Q: The target is a cyanobacterial late competence development protein of the ComFB family: MDLYLNALESLVAQEVERQLQNLPPALVAYINSAQAIAYALNRLPPLYATSEEGWNKQQQKAKTQLAQQIESAVKSGLNAVLQNPLKPSTPLQLPPQTAEKYDRQILVNCPQYASVQLWP

The starting binder is a nanobody, numbered sequentially along its chain: EVQLVESGGGLVQAGGSLRLSCVASGIISEDNAMAWYRQPPGNERDWVATIFGEKTLYADSVKGRFTVSRDNAKNTLYLQMNSLEPEDTATYYCWDFLLDIWGQGTLVTVSS

Backbone model:
């Protein structure tokens, strides 16, 4: 099964990092970037693509038409995380690799798994 | 439309105390992260303290001497500054993270 990816994930992650650079390091330690990224993505339109050409077009659309919305969604996400600093929770994990190639294709349909594959 | 206005600065001798106030003149979210920064003469703006949710954080240079607090009913952020040193001389600025707005600053001068 071919990959499908939300073109916004990389742009949102980049914007989170950019805004974190403007904060004191002691404050950044209270911010879980994944929570801020997820918050922002949930407030933005989904921009899924299944081809390199489609992904490039969706990236260009996001950069030219959604830049302000991305910036605002990230700002709101960082503020929300700061209002409710990390609470005890079980982080998401990739399923064990004992699930052969078939399960890997099923995992790439999960937004969380696809995001991990594309982003360091 | 929202403005932050700092006050309470002035001249004080080393070892003295001051309390700065930052009043918001519009609607501000009660739990927004808010901070104090300061700019010593001829230098860049330095972080001093942040209040967010129920937590406070301080720069090492002021820890134990300065206390940030807020009164949401009055839309006011405070900075209590004790045991002031000449190195604390600066213009002090209030900042709201969500709105990304700054006040005009209030000058604190600490004489030796």
């Amino acid at each position: 099964m071919d990959l499908y990816l939300n073109a916004l994930e990389s742009l949102v992650a980049q914007e989170v990092e950019r805004q974190l650079q403007n904060l004191p390091p002691a404050l950044v330690a209270y911010i879980n970037s994944a929570q801020a990224i997820a918050y922002a993505l949930n407030r933005l339109p989904p921009l899924y693509a299944t081809s390199e050409e489609g992904w490039n077009k969706q990236q260009q659309k996001a950069k030219t038409q959604l830049a302000q919305q991305i910036e605002s969604a990230v700002k709101s996400g960082l503020n929300a995380v700061l209002q409710n600093p990390l609470k005890p929770s079980t982080p998401l994990q990739l399923p064990p690799q004992t699930a052969e190639k078939y399960d890997r294709q099923i995992l790439v349909n999960c937004p969380q798994y696809a995001s991990v594959q594309l982003w360091p | 439309e929202v403005q932050l206005v700092e006050s309470g600065g002035g001249l004080v001798q080393a070892g003295g105390s001051l309390r700065l106030s930052c009043v918001a003149s519009g609607i501000i979210s009660e739990d927004n992260a808010m901070a104090w920064y300061r700019q010593p003469p001829g230098n860049e703006r330095d972080w001093v303290a942040t209040i967010f949710g129920e937590k406070t954080l301080y720069a090492d240079s002021v820890k134990g001497r300065f206390t940030v607090s807020r009164d949401n009913a009055k839309n006011t952020l405070y900075l209590q500054m004790n045991s002031l040193e000449p190195e604390d001389t600066a213009t002090y600025y209030c900042w709201d993270f969500l709105l990304d707005i700054w006040g005009q600053g209030t000058l604190v001068t600490v004489s030796s």

A: All structures and effects described here are a model's predictions, plausible but untested by experiment.

Q: The first design changes the binder's phenylalanine 52 to valine and leucine 98 to glutamine. What happens?

A: Phe52, in CDR2, rests against the target's Leu27, Tyr30, Leu82 and Pro85, while Leu98, in CDR3, meets its Lys75 and Asn79. Predicted affinity falls sharply, and no reliable binding arrangement emerges. Both changes remove nonpolar surface, so either could be responsible.

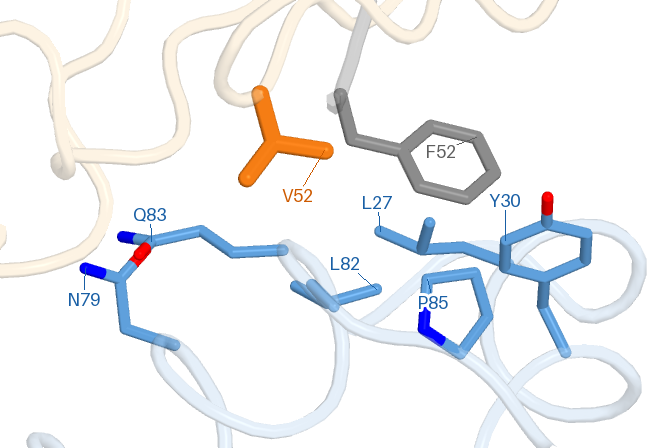
Phenylalanine 52 to valine near the target's Leu27, Tyr30 and Leu82, with the old side chain gray, the new one orange and target residues blue. These views use one predicted model apiece and draw its polar contacts as dashes; the discussion ignores those that don't recur across predictions.

Q: What about glycine 53 to serine in CDR2?

A: The glycine only grazes the target's Leu82 and Gln83. Predicted affinity holds steady, so the incumbent stays. Serine touches Gln83 and hydrogen bonds to its backbone, perhaps merely replacing a bond to water.

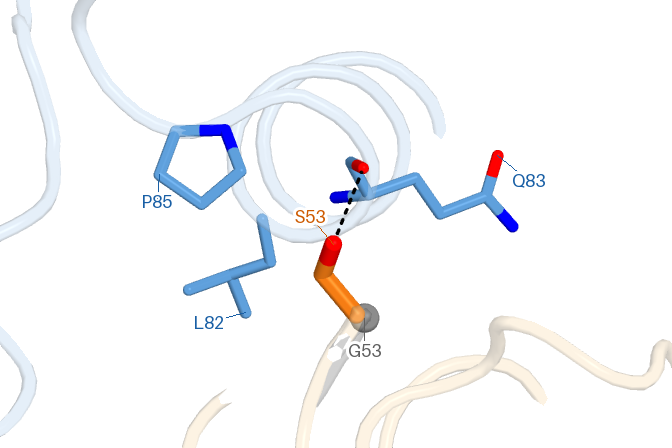
Glycine 53 to serine beside the target's Leu82, Gln83 and Pro85.

Q: And lysine 55 to arginine, in the same loop?

A: The lysine lies against the target's Tyr30 and Pro85. Predicted affinity rises, making this the incumbent. Arginine keeps only the Tyr30 contact, but its flat, charged tip may suit an aromatic ring better.

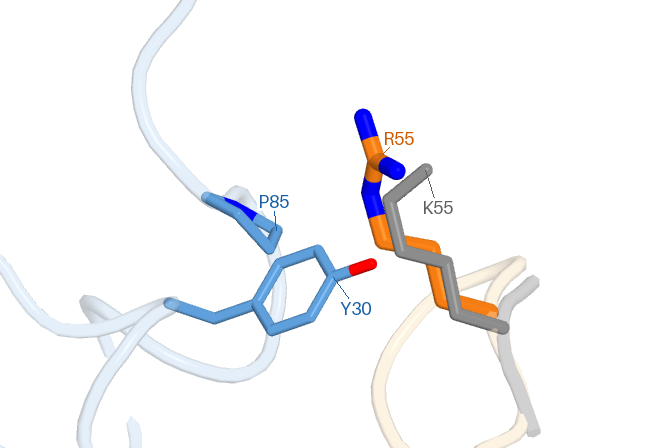
Lysine 55 to arginine near the target's Tyr30 and Pro85.

Q: How does asparagine 32 to glutamine fare with leucine 57 to serine?

A: Asn32, in CDR1, hydrogen bonds to the target's Asn79, and Leu57, in CDR2, covers its Ala26, Leu27 and Tyr30. Predicted affinity is far lower, with no dependable model of the complex. A small polar serine probably suits that greasy patch poorly, though the glutamine may contribute.

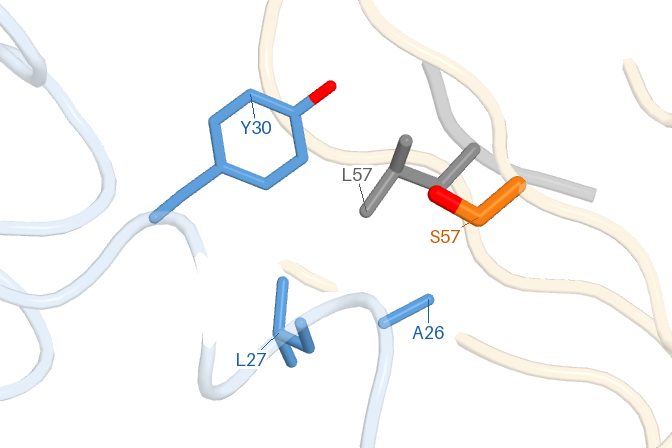
Leucine 57 to serine by the target's Ala26, Leu27 and Tyr30.

Q: Suppose asparagine 32 goes to tyrosine and phenylalanine 97 to glutamine?

A: Asn32 has its bond to the target's Asn79. Phe97, in CDR3, contacts the target's Leu23, Lys75, Leu78 and Asn79, with a backbone hydrogen bond to Lys75. Predicted affinity falls steeply, and the binder's placement becomes uncertain. Tyrosine might crowd the interface, or glutamine might be too polar beside the leucines.

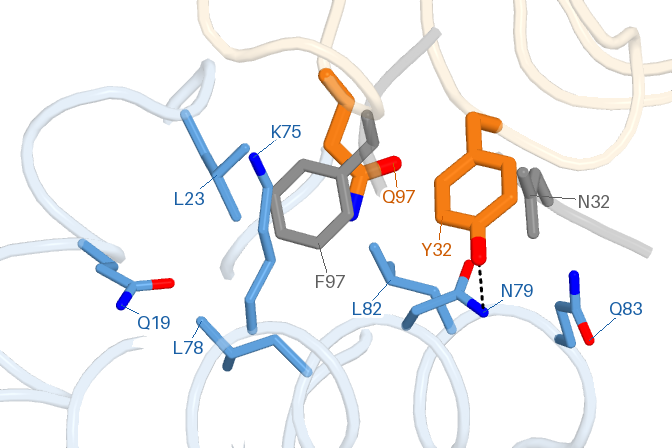
Phenylalanine 97 to glutamine and asparagine 32 to tyrosine, with the target's Leu23, Lys75, Leu78 and Asn79.

Q: What of aspartate 31 to glutamine with phenylalanine 97 to leucine?

A: Asp31, in CDR1, touches the target's Gln83 and bonds to it through the binder's backbone; Phe97 has the contacts just described. Predicted affinity is higher, and both changes join the incumbent. Gln31 keeps the backbone bond, while Leu97 retains only the target's Leu23 and Asn79. The binder's Arg55 now reaches Pro85, its Leu98 meets Ser76, and its Asp100 nears the like-charged Glu71. The binder may settle differently, but neither change can be credited alone.

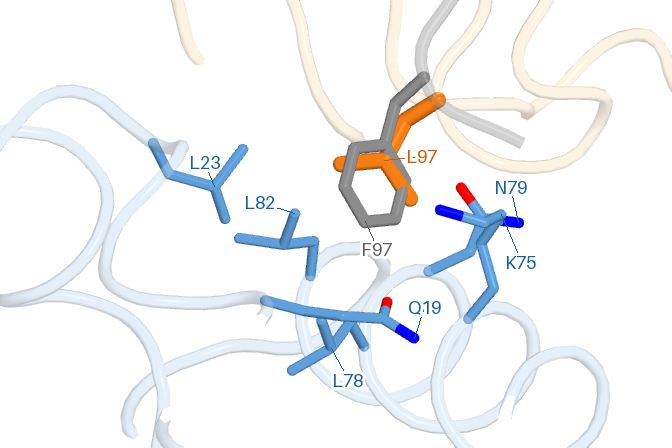
Phenylalanine 97 to leucine near the target's Leu23, Leu78 and Asn79.

Q: What does aspartate 100 to glutamate do in CDR3?

A: The aspartate forms a salt bridge with the target's Lys75, close to its Glu71. Predicted affinity is much lower. Glutamate keeps both relationships, but the binder's Phe52 loses Pro85 and its Leu98 loses Asn79. The extra length may nudge the binder out of position.

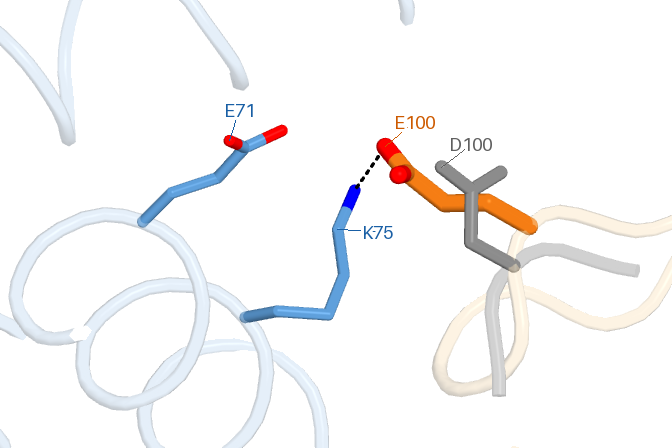
Aspartate 100 to glutamate with the target's Glu71 and Lys75.

Q: And aspartate 100 to glutamate together with asparagine 32 to lysine?

A: The originals pair with the target's Lys75 and Asn79, respectively. Predicted affinity falls heavily. The salt bridge survives, but Lys32 only brushes the target's Asn79 and Gln83, losing the hydrogen bond. Glutamate is costly by itself, so the lysine's share is unclear.

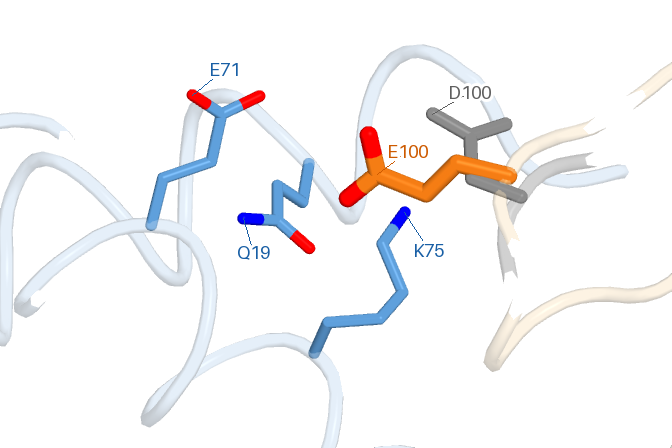
Aspartate 100 to glutamate near the target's Gln19, Glu71 and Lys75.

Q: What if phenylalanine 52 goes to tryptophan?

A: Phe52 sits among the target's Leu27, Tyr30, Leu82 and Pro85. There is a large fall in predicted affinity. Tryptophan adds a hydrogen bond to Leu82's backbone but loses Pro85, and the binder's Arg55 leaves Tyr30. The larger ring probably disturbs a close fit.

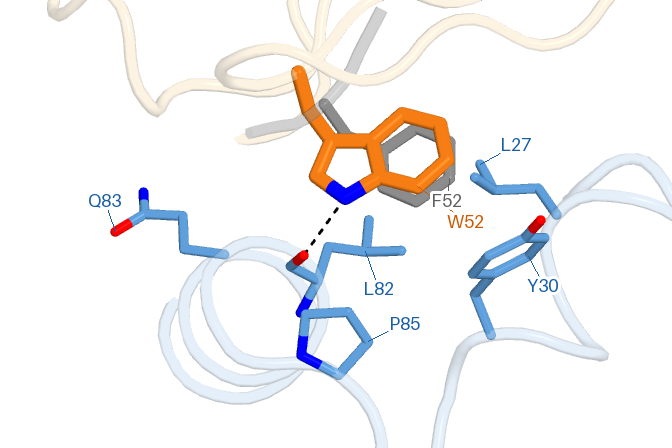
Phenylalanine 52 to tryptophan among the target's Leu27, Tyr30, Leu82 and Pro85.

Q: And leucine 98 to phenylalanine?

A: Leu98 now rests on the target's Ser76 and Asn79. Predicted affinity ends up far lower. Phenylalanine touches the same two residues, so the contacts do not explain the loss.

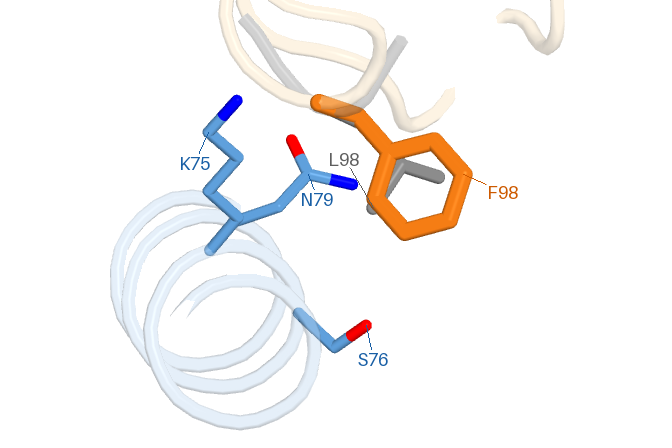
Leucine 98 to phenylalanine by the target's Lys75, Ser76 and Asn79.

Q: How about phenylalanine 52 to valine with leucine 98 to tyrosine?

A: Phe52 occupies the patch around the target's Leu27 and Tyr30, and Leu98 meets its Ser76 and Asn79. Predicted affinity falls a long way. Val52 reaches only the target's Leu82 and Gln83, and Tyr98 shifts to Lys75 and Ser76. The binder's framework gains contacts, but its Arg55 loses Tyr30 and its Leu57 loses Ala26. Valine may underfill the patch, though a ring at 98 is already suspect.

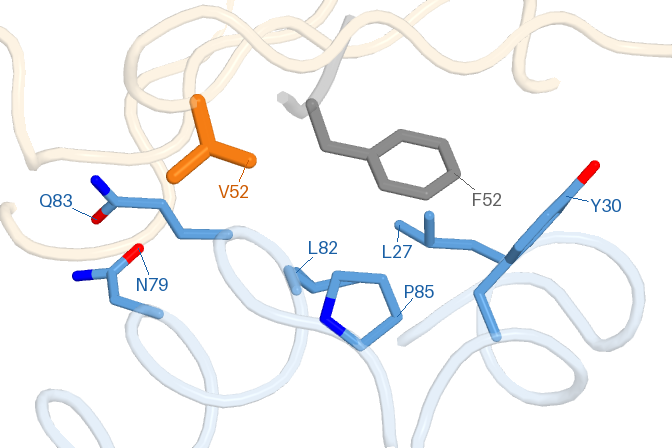
Phenylalanine 52 to valine with the target's Leu27, Tyr30, Leu82 and Gln83.

Q: What comes of alanine 33 to leucine plus glycine 53 to glutamine?

A: The backbone of Ala33, in CDR1, hydrogen bonds to the target's Asn79, and Gly53 skims its Leu82 and Gln83. Predicted affinity is drastically lower, and no trustworthy complex is modelled. Either larger side chain may lack room.

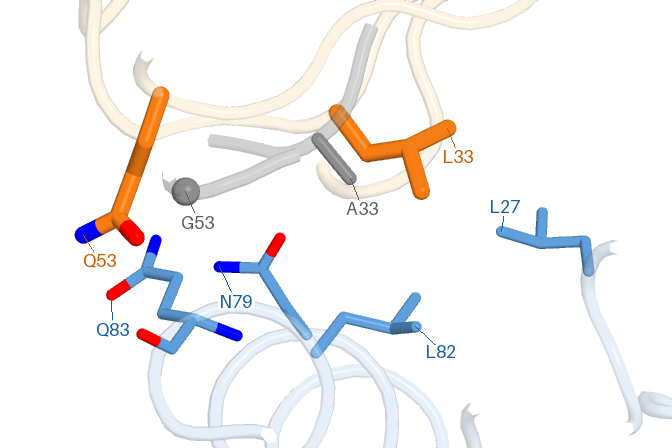
Alanine 33 to leucine and glycine 53 to glutamine near the target's Asn79, Leu82 and Gln83.

Q: And aspartate 100 to valine?

A: Asp100 bridges to the target's Lys75, near its Glu71. Predicted affinity falls markedly. Valine still touches Lys75 and avoids the like charge, but the salt bridge goes, as does the binder's Arg55 contact with Pro85. Given the glutamate result, both charge and length seem to matter.

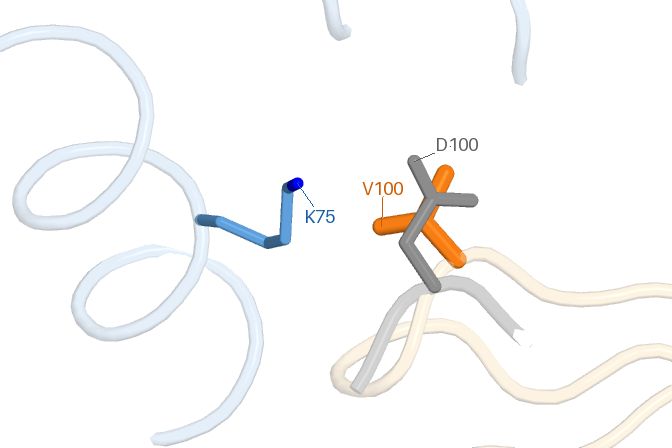
Aspartate 100 to valine beside the target's Lys75.

Q: What happens with alanine 33 to threonine?

A: Ala33 offers just its backbone bond to the target's Asn79. Predicted affinity rises, and this design becomes the incumbent. Threonine keeps that bond, adds hydrogen bonds to the target's Asn79 and Gln83, and touches Leu82. The binder's Gly53 backbone also bonds to Gln83. A compact side chain with a hydroxyl and a methyl likely matches this mixed polar and greasy spot.

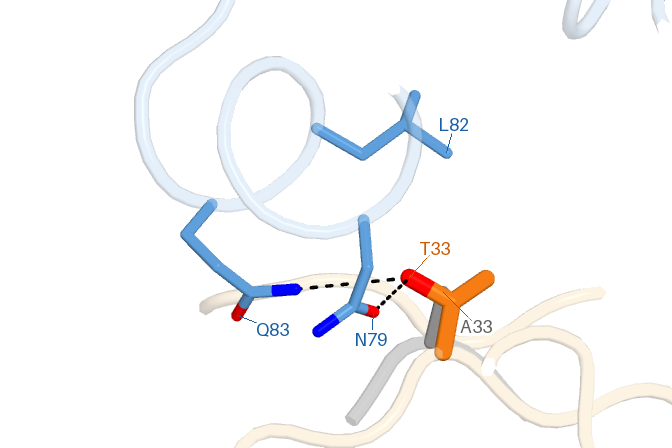
Alanine 33 to threonine with the target's Asn79, Leu82 and Gln83.

Q: And leucine 57 to tryptophan?

A: Leu57 lies across the target's Ala26, Leu27 and Tyr30. Predicted affinity is far lower, with no convincing placement of the binder. Tryptophan is probably too bulky here.

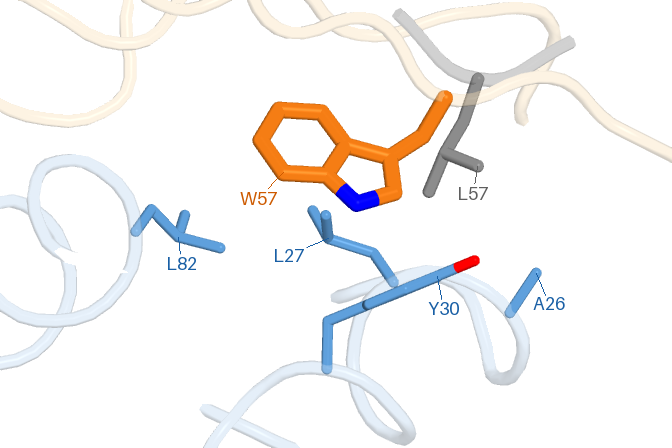
Leucine 57 to tryptophan near the target's Ala26, Leu27 and Tyr30.

Q: What about glutamate 54 to glycine with leucine 57 to alanine?

A: Glu54, in CDR2, has no lasting target contact, while Leu57 covers that same patch. Predicted affinity falls. Neither new residue holds a contact. Lost leucine packing is the likelier cause, although glycine could also loosen the loop.

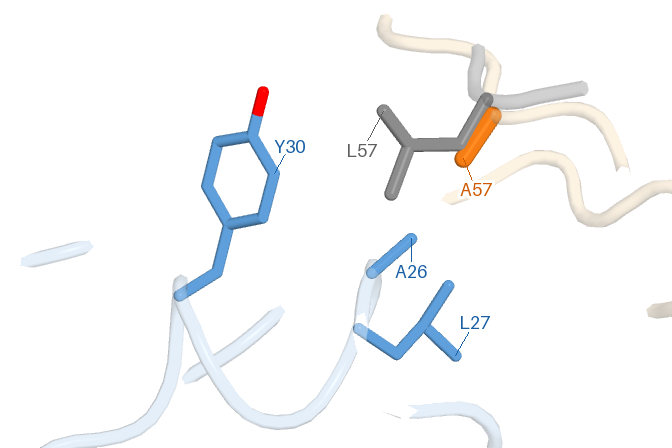
Leucine 57 to alanine by the target's Ala26, Leu27 and Tyr30.

Q: How does glutamate 30 to proline fare in CDR1?

A: Glu30 makes no consistent contact with the target. Predicted affinity is about the same, and the incumbent stays. Proline makes none either. The binder's Asn32 gains a hydrogen bond to Asn79 while its Thr33 and Gly53 lose theirs to Gln83, which may roughly balance.

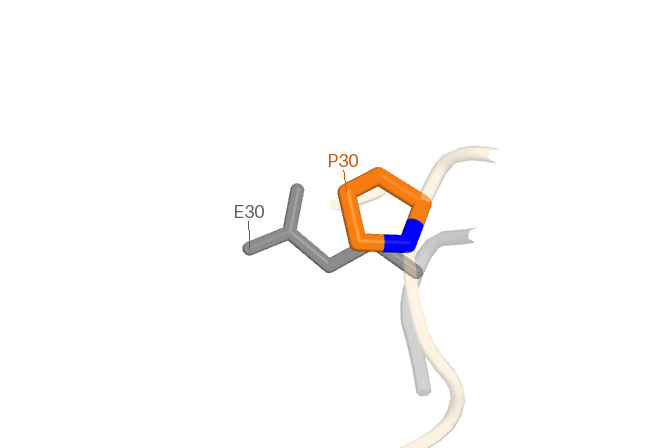
Glutamate 30 to proline, with no target residue close enough to draw.

Q: And asparagine 32 to histidine?

A: In the incumbent, Asn32 only grazes the target's Asn79. Predicted affinity hardly moves, so the change is not kept. Histidine just brushes the target's Asn79 and Gln83, suggesting this side chain now contributes little.

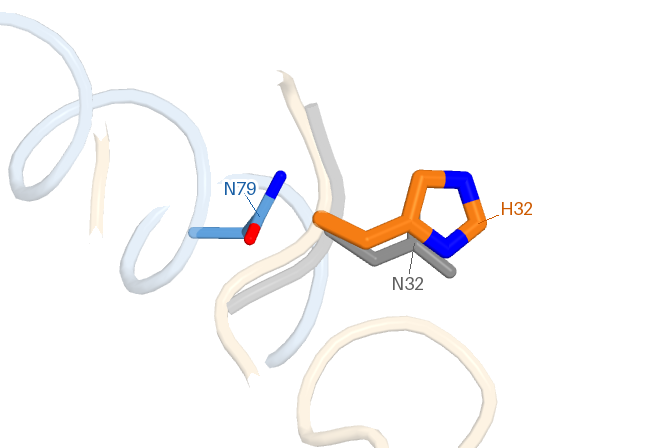
Asparagine 32 to histidine near the target's Asn79.

Q: Which design comes out best overall?

A: It carries aspartate 31 to glutamine, alanine 33 to threonine, lysine 55 to arginine and phenylalanine 97 to leucine. Its interface is modelled with confidence, and its predicted affinity is far higher than the starting design's.

Its sequence is: EVQLVESGGGLVQAGGSLRLSCVASGIISEQNTMAWYRQPPGNERDWVATIFGERTLYADSVKGRFTVSRDNAKNTLYLQMNSLEPEDTATYYCWDLLLDIWGQGTLVTVSS

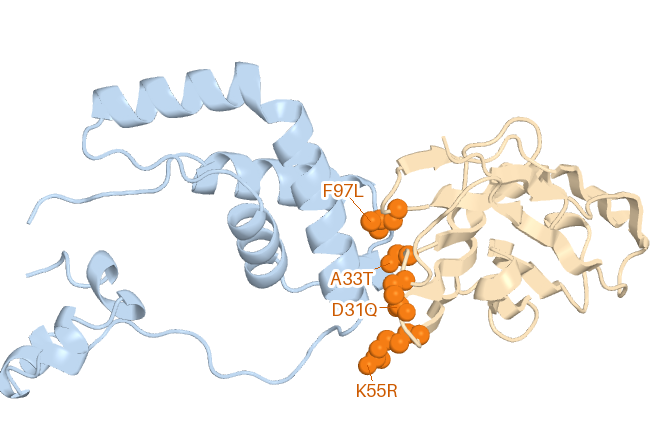
The whole final complex, with the target pale blue, the binder pale orange and the side chains that differ from the start as orange spheres.

Q: What does this target want from a binder?

A: The predictions favor nonpolar side chains of fitting size on the target's surface from Leu23 to Tyr30. The binder supplies Phe52 and Leu57, supported by Trp47, Thr50, Trp95 and Leu97, with Arg55 reaching Tyr30 and Pro85.

Around the target's Asn79 and Gln83, they favor a compact hydrogen-bonding residue at binder position 33, alongside backbone bonds from Gln31 and Gly53. Leucine suits binder position 98, against Ser76 and Asn79, and a short, acidic aspartate at 100 suits the target's Lys75.

They disfavor tryptophan at binder positions 52 and 57, a ring at 98, and lengthening or neutralizing Asp100. Shrinking 52 or 57, or enlarging 33 and 53 together, also looks risky, though that evidence comes only from paired changes.